Editing a nanobody against a bacterial DNA-binding protein

The target is a DNA-binding protein from the Terrabacteria group, or possibly one domain of it. The binding site combines a helical face, rich in charged residues around a tryptophan, with a neighboring strand and its loops.

Target sequence: MEQQGKPGKEWLETLLKLMGLPAEVKLDYRSNGLSDSDECWLIINDNQLKPEQIALLLGNGGEGLDAIQYLANTLINLSVDSSEQQGFTVELCGYRLKRQEELKIWVQQIAQQVRQTGREIEMSSLSSAERRQIHSFLQDSPDLETESRGQEPDRRLVIKPR

Starting binder, a 122-residue nanobody: QVQLVESGGGSVQAGGSLRLSCAASGSTSDILPMGWYRQAPGKQRELVAAIMRDFGEVYADFVKGRFTISRDNAKNTVYLQMNSLKPEDTAVYYCKALSVKDKRGKEVEDYWGQGTQVTVSS

Structure prediction before any mutation:
């Protein structure tokens, strides 16, 4: 019935309260097509937050939300066996969904450029989650290949002709 | 409607540096990627570098770490720092912005600057 989501919801609601930004958190289980298990989305209810509080939680370029998500994935899973680890996505105001859609549009533009020129294009400054999403977006493109190169923080994704 | 104004082009000796700027004005809230293309005489216009509003940078393979793109979203301005310039970098450099009006990306408009000449002499 319930899996790892309820501890995640409770953890995040407690964190928000301690930050002076109390809000309810909603659970939503989604398949992302990239992993063997569904992702658990922890959706912060923005109805109880002022615009400046939302901006604070998001941070510059979503980095505040990314930090909270990192902590959720690290701390909630500390006592969980590796086979039962739960992936958490922390969402506020549809920020993650909007970024996914923007990334898909951009990847389609880059793929078109690779097709037109026959030359590879290197994408940098992407999170590991974003690199996985791009691999997924291009799985149905038999004429293209994706490859990760280098190591963090300089790990890059290359899109090239197959 | 979006207008793009480029600056920073010019002539430089091989090994030198230039910094291009492109400021966007008008209806800028729907602009997602901005970047530069270049076109040498008799050649196709080719991507040099582009950057998304909130994440990600792309570079063409010929850049090889010599150029760095950056963006100031508050000023709606994108910059291209060009180092270790070579004669083959000689081209007109065009700023491009992609506007996505529809939430699902179905209405996409390209905006281009007038271009700025970069000349690299040996």
């Amino acid at each position: 019935m319930e899996q790892q989501g309820k501890p995640g919801k409770e953890w995040l609601e407690t964190l928000l309260k301690l930050m002076g930004l109390p809000a309810e958190v909603k659970l939503d289980y989604r398949s992302n097509g990239l992993s063997d298990s569904d992702e658990c989305w922890l959706i912060i209810n923005d109805n109880q937050l002022k615009p400046e509080q939302i901006a604070l939680l998001l941070g510059n370029g979503g980095e505040g939300l990314d930090a909270i998500q990192y902590l959720a994935n690290t701390l909630i899973n500390l006592s969980v066996d590796s086979s039962e680890q739960q992936g958490f996505t922390v969402e506020l105001c549809g920020y993650r969904l909007k970024r996914q859609e923007e990334l898909k549009i951009w990847v389609q533009q880059i793929a078109q450029q690779v097709r037109q020129t026959g030359r590879e294009i290197e994408m940098s400054s992407l999170s590991s989650a974003e690199r996985r999403q791009i691999h997924s977006f291009l799985q149905d493109s038999p004429d293209l290949e994706t490859e990760s190169r280098g190591q963090e923080p300089d790990r890059r994704l290359v899109i090239k002709p197959r | 409607q979006v207008q793009l104004v480029e600056s920073g082009g010019g002539s430089v000796q091989a090994g030198g540096s230039l910094r291009l700027s492109c400021a966007a004005s008008g209806s800028t809230s729907d602009i997602l990627p901005m970047g530069w293309y270049r076109q040498a005489p008799g050649k196709q216009r080719e991507l040099v570098a582009a950057i998304m509003r909130d994440f990600g940078e792309v570079y063409a393979d010929f850049v090889k770490g010599r150029f760095t793109i950056s963006r100031d979203n508050a000023k709606n301005t994108v910059y291209l720092q060009m180092n270790s310039l070579k004669p083959e970098d000689t081209a007109v450099y065009y700023c491009k912005a992609l506007s996505v009006k529809d939430k699902r990306g179905k209405e996409v408009e390209d905006y281009w600057g007038q271009g700025t000449q970069v000349t690299v002499s040996s």

Numbering is sequential along each chain, with no antibody scheme applied. Every structure and outcome here is a computational prediction, not a laboratory measurement.

At the start, the binder's P33 in CDR1 and M52, F55 and V58 in CDR2 gather around target W106. The CDR2 backbone hydrogen-bonds to the target at E122, S124 and S125, while CDR3 rests against target I105 and Q109.

1. A50V enlarges a CDR2 alanine that only grazes target W106. The predicted outcome is a large loss of binding. The variant has no reliable placement on the target, so there are no new contacts to read. Perhaps a branched side chain is too bulky here. A50 stays.

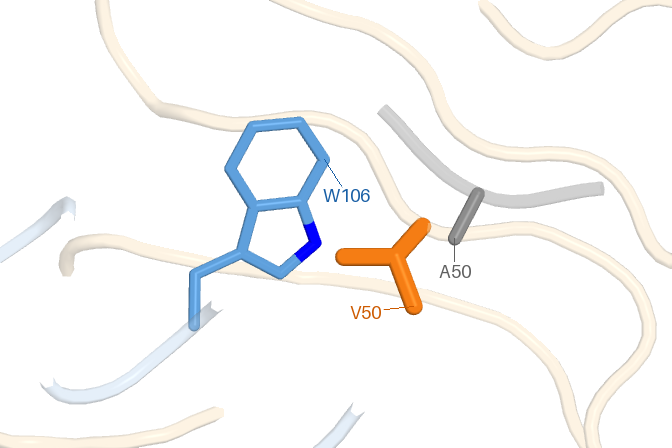
A50V beside target W106, with the old side chain in gray, the new one in orange and the target in blue. In every panel, a dashed line is a polar contact in that particular model; the text follows the consensus of the predictions, so the two can differ.

2. G105L replaces a CDR3 glycine in faint contact with target I105. Should the binder carry this edit, its predicted affinity holds steady. The leucine lies against target E101 and I105, but the added contact may be offset by losing glycine's flexibility. The starting design remains the best so far.

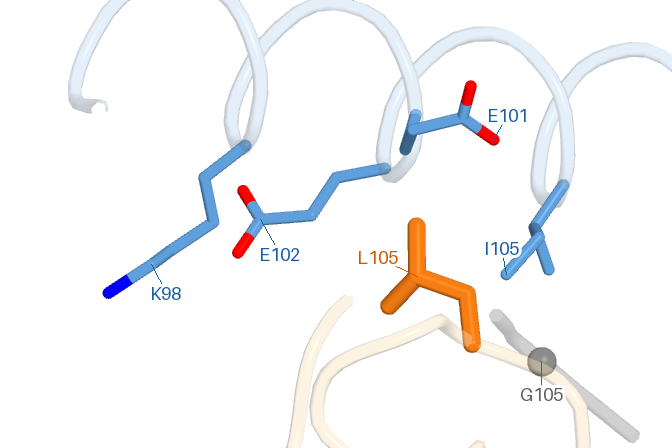
G105L with target K98, E101, E102 and I105.

3. K103I changes a CDR3 lysine that just brushes target E101. With this edit, the modelled complex appears more stable than the best design so far. The isoleucine settles against target E101, E102 and I105. A compact hydrophobic group probably suits both I105 and the carbon stems of the glutamates. The edit is kept.

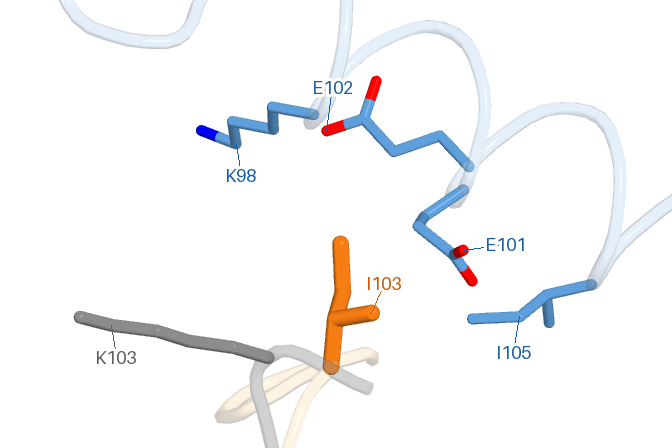
K103I with target K98, E101, E102 and I105.

4. R104F replaces the next CDR3 residue, an arginine with no lasting target contact. The prediction is that this strengthens binding. The ring meets target L97, K98 and E101, and binder D110 gains a hydrogen bond to target Q109. Phenylalanine likely extends the nonpolar contact along the helix. It is carried forward with I103.

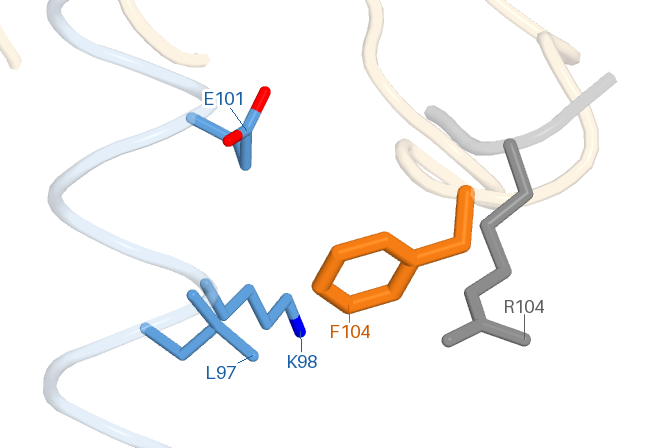
R104F with target L97, K98 and E101.

5. P33G and L98A trim two binder residues: the CDR1 proline resting on target W106, and a CDR3 leucine skimming target I105 and Q109. For this pair, binding is expected to hold. Neither new residue keeps a steady contact, and hydrogen bonds to target S125 and Q109 disappear. However, binder A50 now meets target W106 and binder R53 forms a salt bridge with target E102, which may compensate. Neither edit is kept.

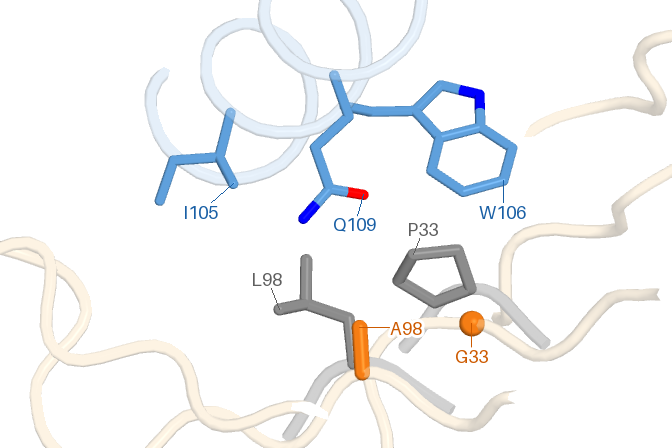
P33G and L98A with target I105, W106 and Q109.

6. G56N and E57T alter adjacent CDR2 residues whose backbones hydrogen-bond to target S125 and S124, respectively. Predicted engagement of the target wanes. T57 keeps its backbone bond, while N56 trades the bond to S125 for contact with target L126. Binder F55 also leaves target R99 and L103, and binder Y37 leaves target Q113. That lost packing may be the cost, though neither edit can be blamed alone. Both are dropped.

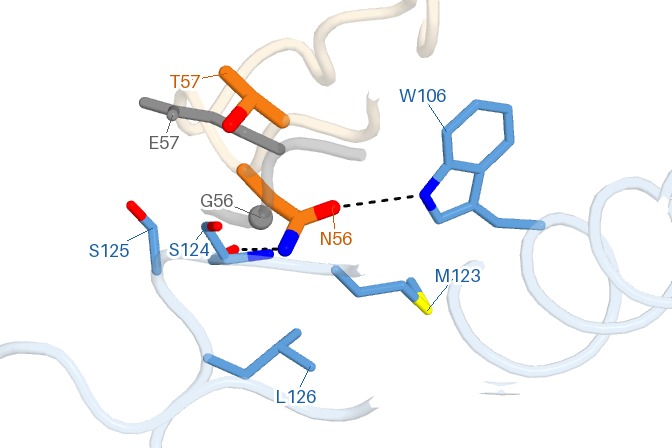
G56N and E57T with target W106 and M123 through L126.

7. E57L changes only the CDR2 glutamate paired with the backbone of target S124. The computed outcome is no real change in binding. Leucine preserves that bond and adds contact with target S125, suggesting that the main chain does the important work here. E57 stays.

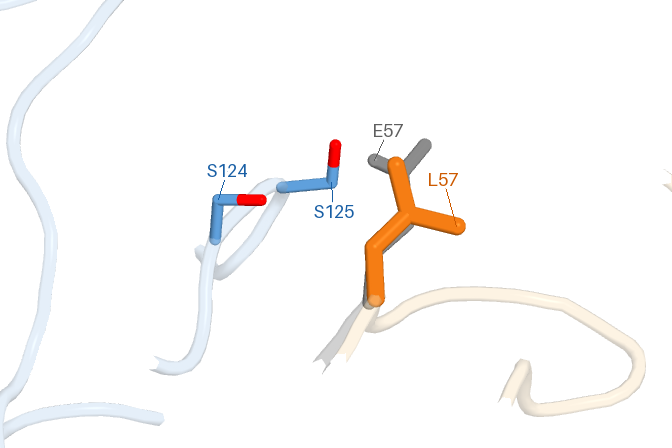
E57L with target S124 and S125.

8. M52N replaces a CDR2 methionine lying on target W106, while I103V shortens the CDR3 residue against target E101, E102 and I105. Should the binder carry both, its affinity is predicted to rise. N52 still touches W106, and V103 adds target K98 to its neighbors. Binder D54 and F55 gain contact with target R99 and E102, respectively, while contacts with target S125 and L126 are lost. Smaller side chains may let the binder sit more snugly on the helix, but the credit cannot be divided. Both edits are kept.

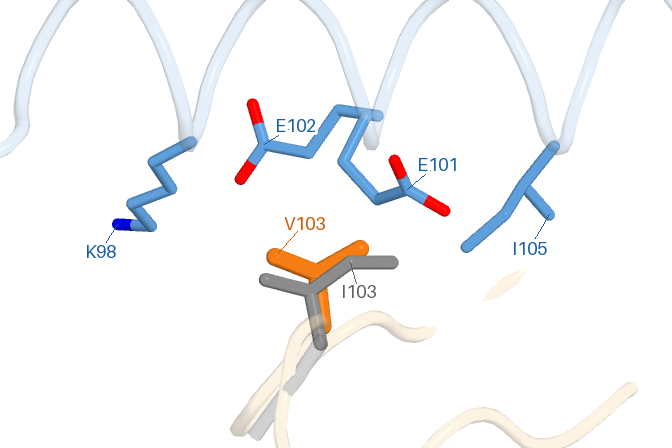
I103V with target K98, E101, E102 and I105.

9. G56N now comes alone, at a glycine that only lightly touches target W106, S124 and S125. The modelled complex appears as stable as the best design so far. The asparagine contacts target W106 and L126 and hydrogen-bonds to target E130 and the S125 backbone. Meanwhile, binder D54 and F55 stop packing against target R99, so gains and losses may cancel. G56 stays.

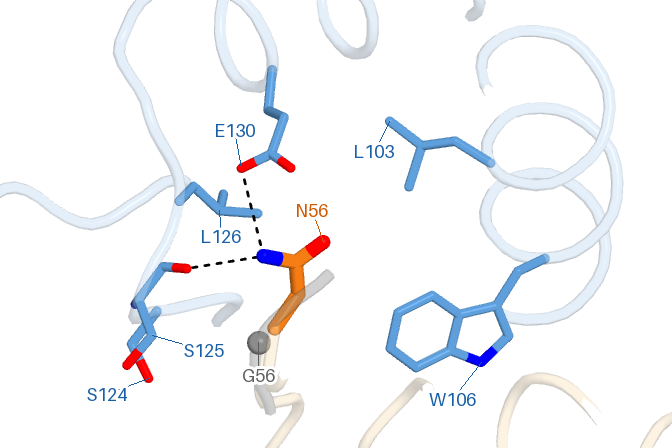
G56N with target W106, S125, L126 and E130 among the residues drawn.

10. D54R reverses the charge of a CDR2 aspartate that forms a salt bridge with target R99 but sits near the negatively charged target E102. The prediction is that binding is essentially unchanged. The arginine bridges to E102 and gives up R99. With both charges available on the target, one pairing seems about as useful as the other. D54 stays.

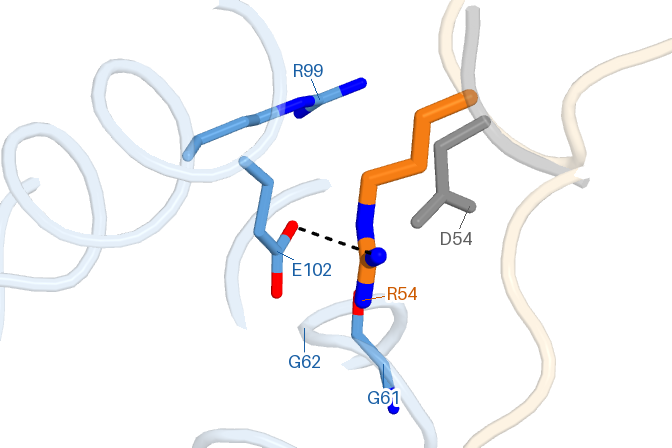
D54R with target G61, G62, R99 and E102.

11. E57I replaces the CDR2 glutamate, which by now hydrogen-bonds to target S124 and S125 in addition to its backbone pairing with S124. For this edit, binding is expected to hold. Isoleucine retains only the backbone bond, so the extra polar contacts probably contribute little, as is common where water competes for them. The edit is not kept.

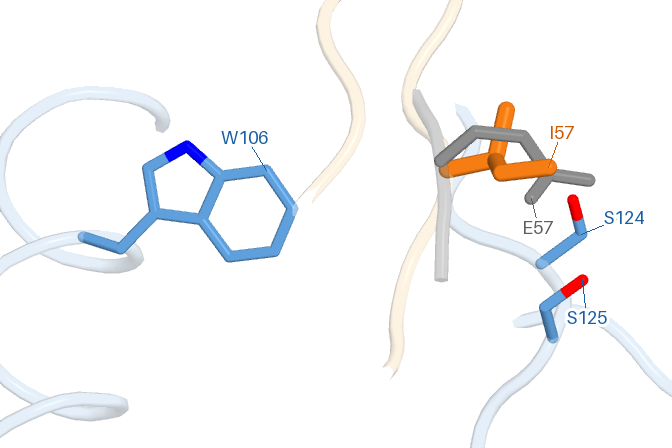
E57I with target W106, S124 and S125.

12. V58F enlarges a CDR2 valine nestled among target W106, I110 and M123. Predicted engagement of the target falls sharply. The ring keeps those neighbors and adds target I121, so the contacts alone do not explain the result. Possibly a hollow that fits valine takes phenylalanine only under strain. V58 stays.

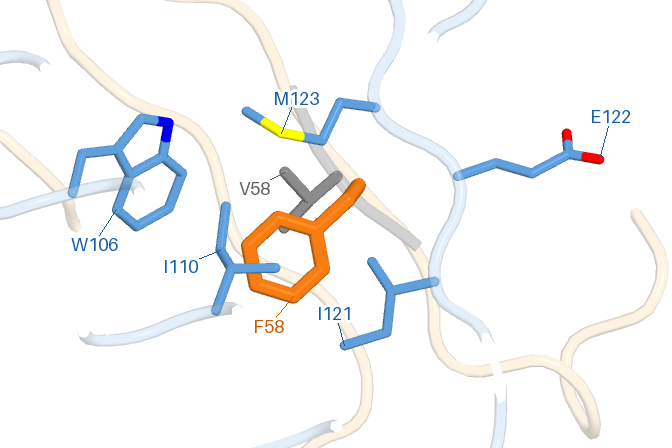
V58F with target W106, I110, I121, E122 and M123.

13. P33V and V58R change the CDR1 proline on target W106 and the CDR2 valine against target W106, I110 and M123. The predicted outcome is a large loss of binding, and no dependable bound arrangement emerges. A long, charged arginine in a hydrophobic hollow is a plausible cause, although P33V may contribute. Both are discarded.

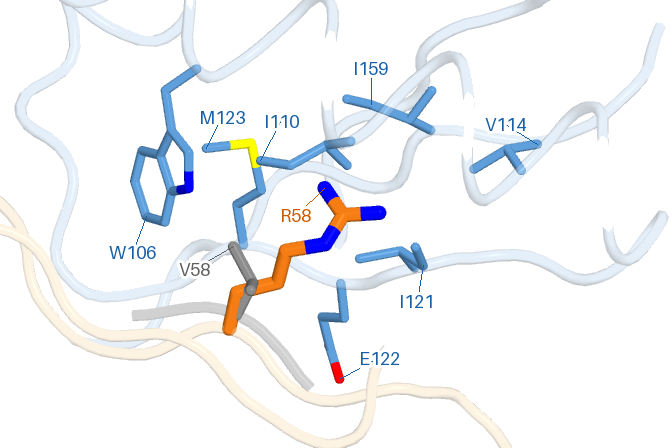
V58R, with the variant laid onto the earlier design's pose, near target W106, I110, I121 and M123.

14. D54Y and Y59G edit two CDR2 residues: the aspartate bridged to target R99 and the tyrosine whose backbone pairs with target E122. Should the binder carry both, its predicted affinity stays about level. Y54 lies against R99 and hydrogen-bonds to it, G59 keeps the backbone pairing, and binder E46 gains a salt bridge to target R119. The preserved and substitute contacts may cover what is removed. Neither edit is adopted.

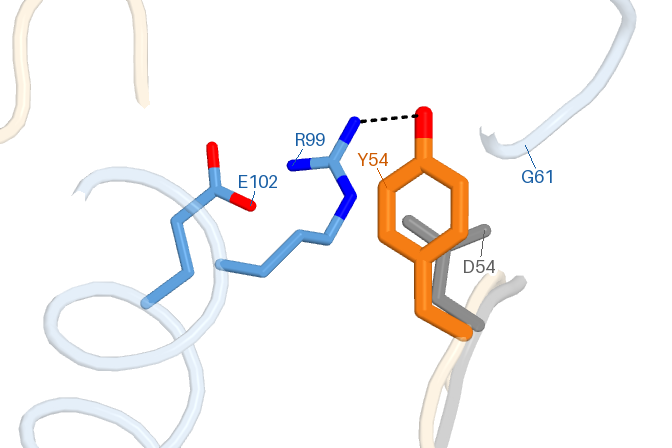
D54Y with target G61, R99 and E102.

15. N52L and V58Q change two CDR2 residues on target W106, with the valine also reaching target I110 and M123. The modelled complex appears far less stable than the best design so far. The binder sits differently: both new residues touch W106, but Q58 misses I110 and M123. A longer, polar side chain probably suits that hollow poorly, though the effect of N52L is not separated out. Both are dropped.

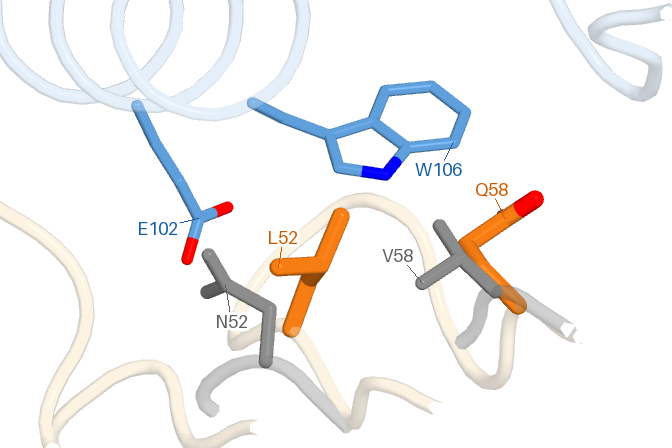
N52L and V58Q, with the old binder laid onto the new pose, beside target E102 and W106.

The best design overall is design 8, which differs from the start by M52N, K103V and R104F. It is predicted to bind far better than the starting nanobody, with moderate confidence in the modelled interface.

Final sequence: QVQLVESGGGSVQAGGSLRLSCAASGSTSDILPMGWYRQAPGKQRELVAAINRDFGEVYADFVKGRFTISRDNAKNTVYLQMNSLKPEDTAVYYCKALSVKDVFGKEVEDYWGQGTQVTVSS

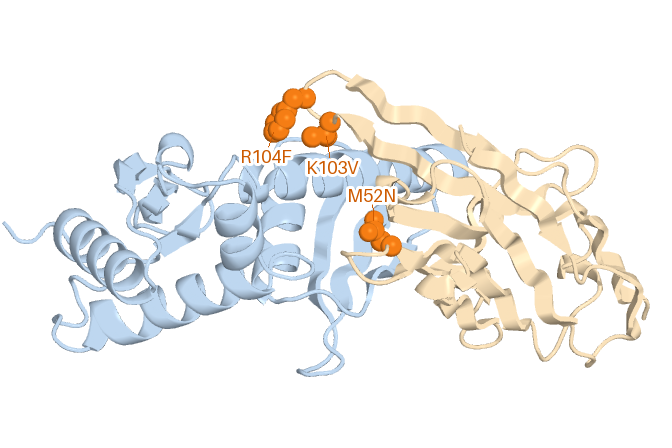
The whole final complex, with the target in pale blue, the binder in pale orange and the side chains that differ from the start as orange spheres.

So what does this target want? The predictions favor hydrophobic CDR3 side chains along the target helix from L97 to I105: valine or isoleucine at binder position 103 and phenylalanine at 104. Around target W106, they favor keeping the binder's small A50 and compact, nonpolar V58. Asparagine at binder position 52 fits too, though its support comes only in combination with I103V. Binder F55 covers much of this face, but no edit tests it.

Along the target strand, binder positions 57 and 59 seem to work mainly through backbone hydrogen bonds, leaving latitude in their side chains, and position 54 accepts either charge. The predictions argue against valine at 50, the G56N and E57T pair, and larger residues at 58, where every replacement tried, alone or with another edit, comes with a steep predicted loss.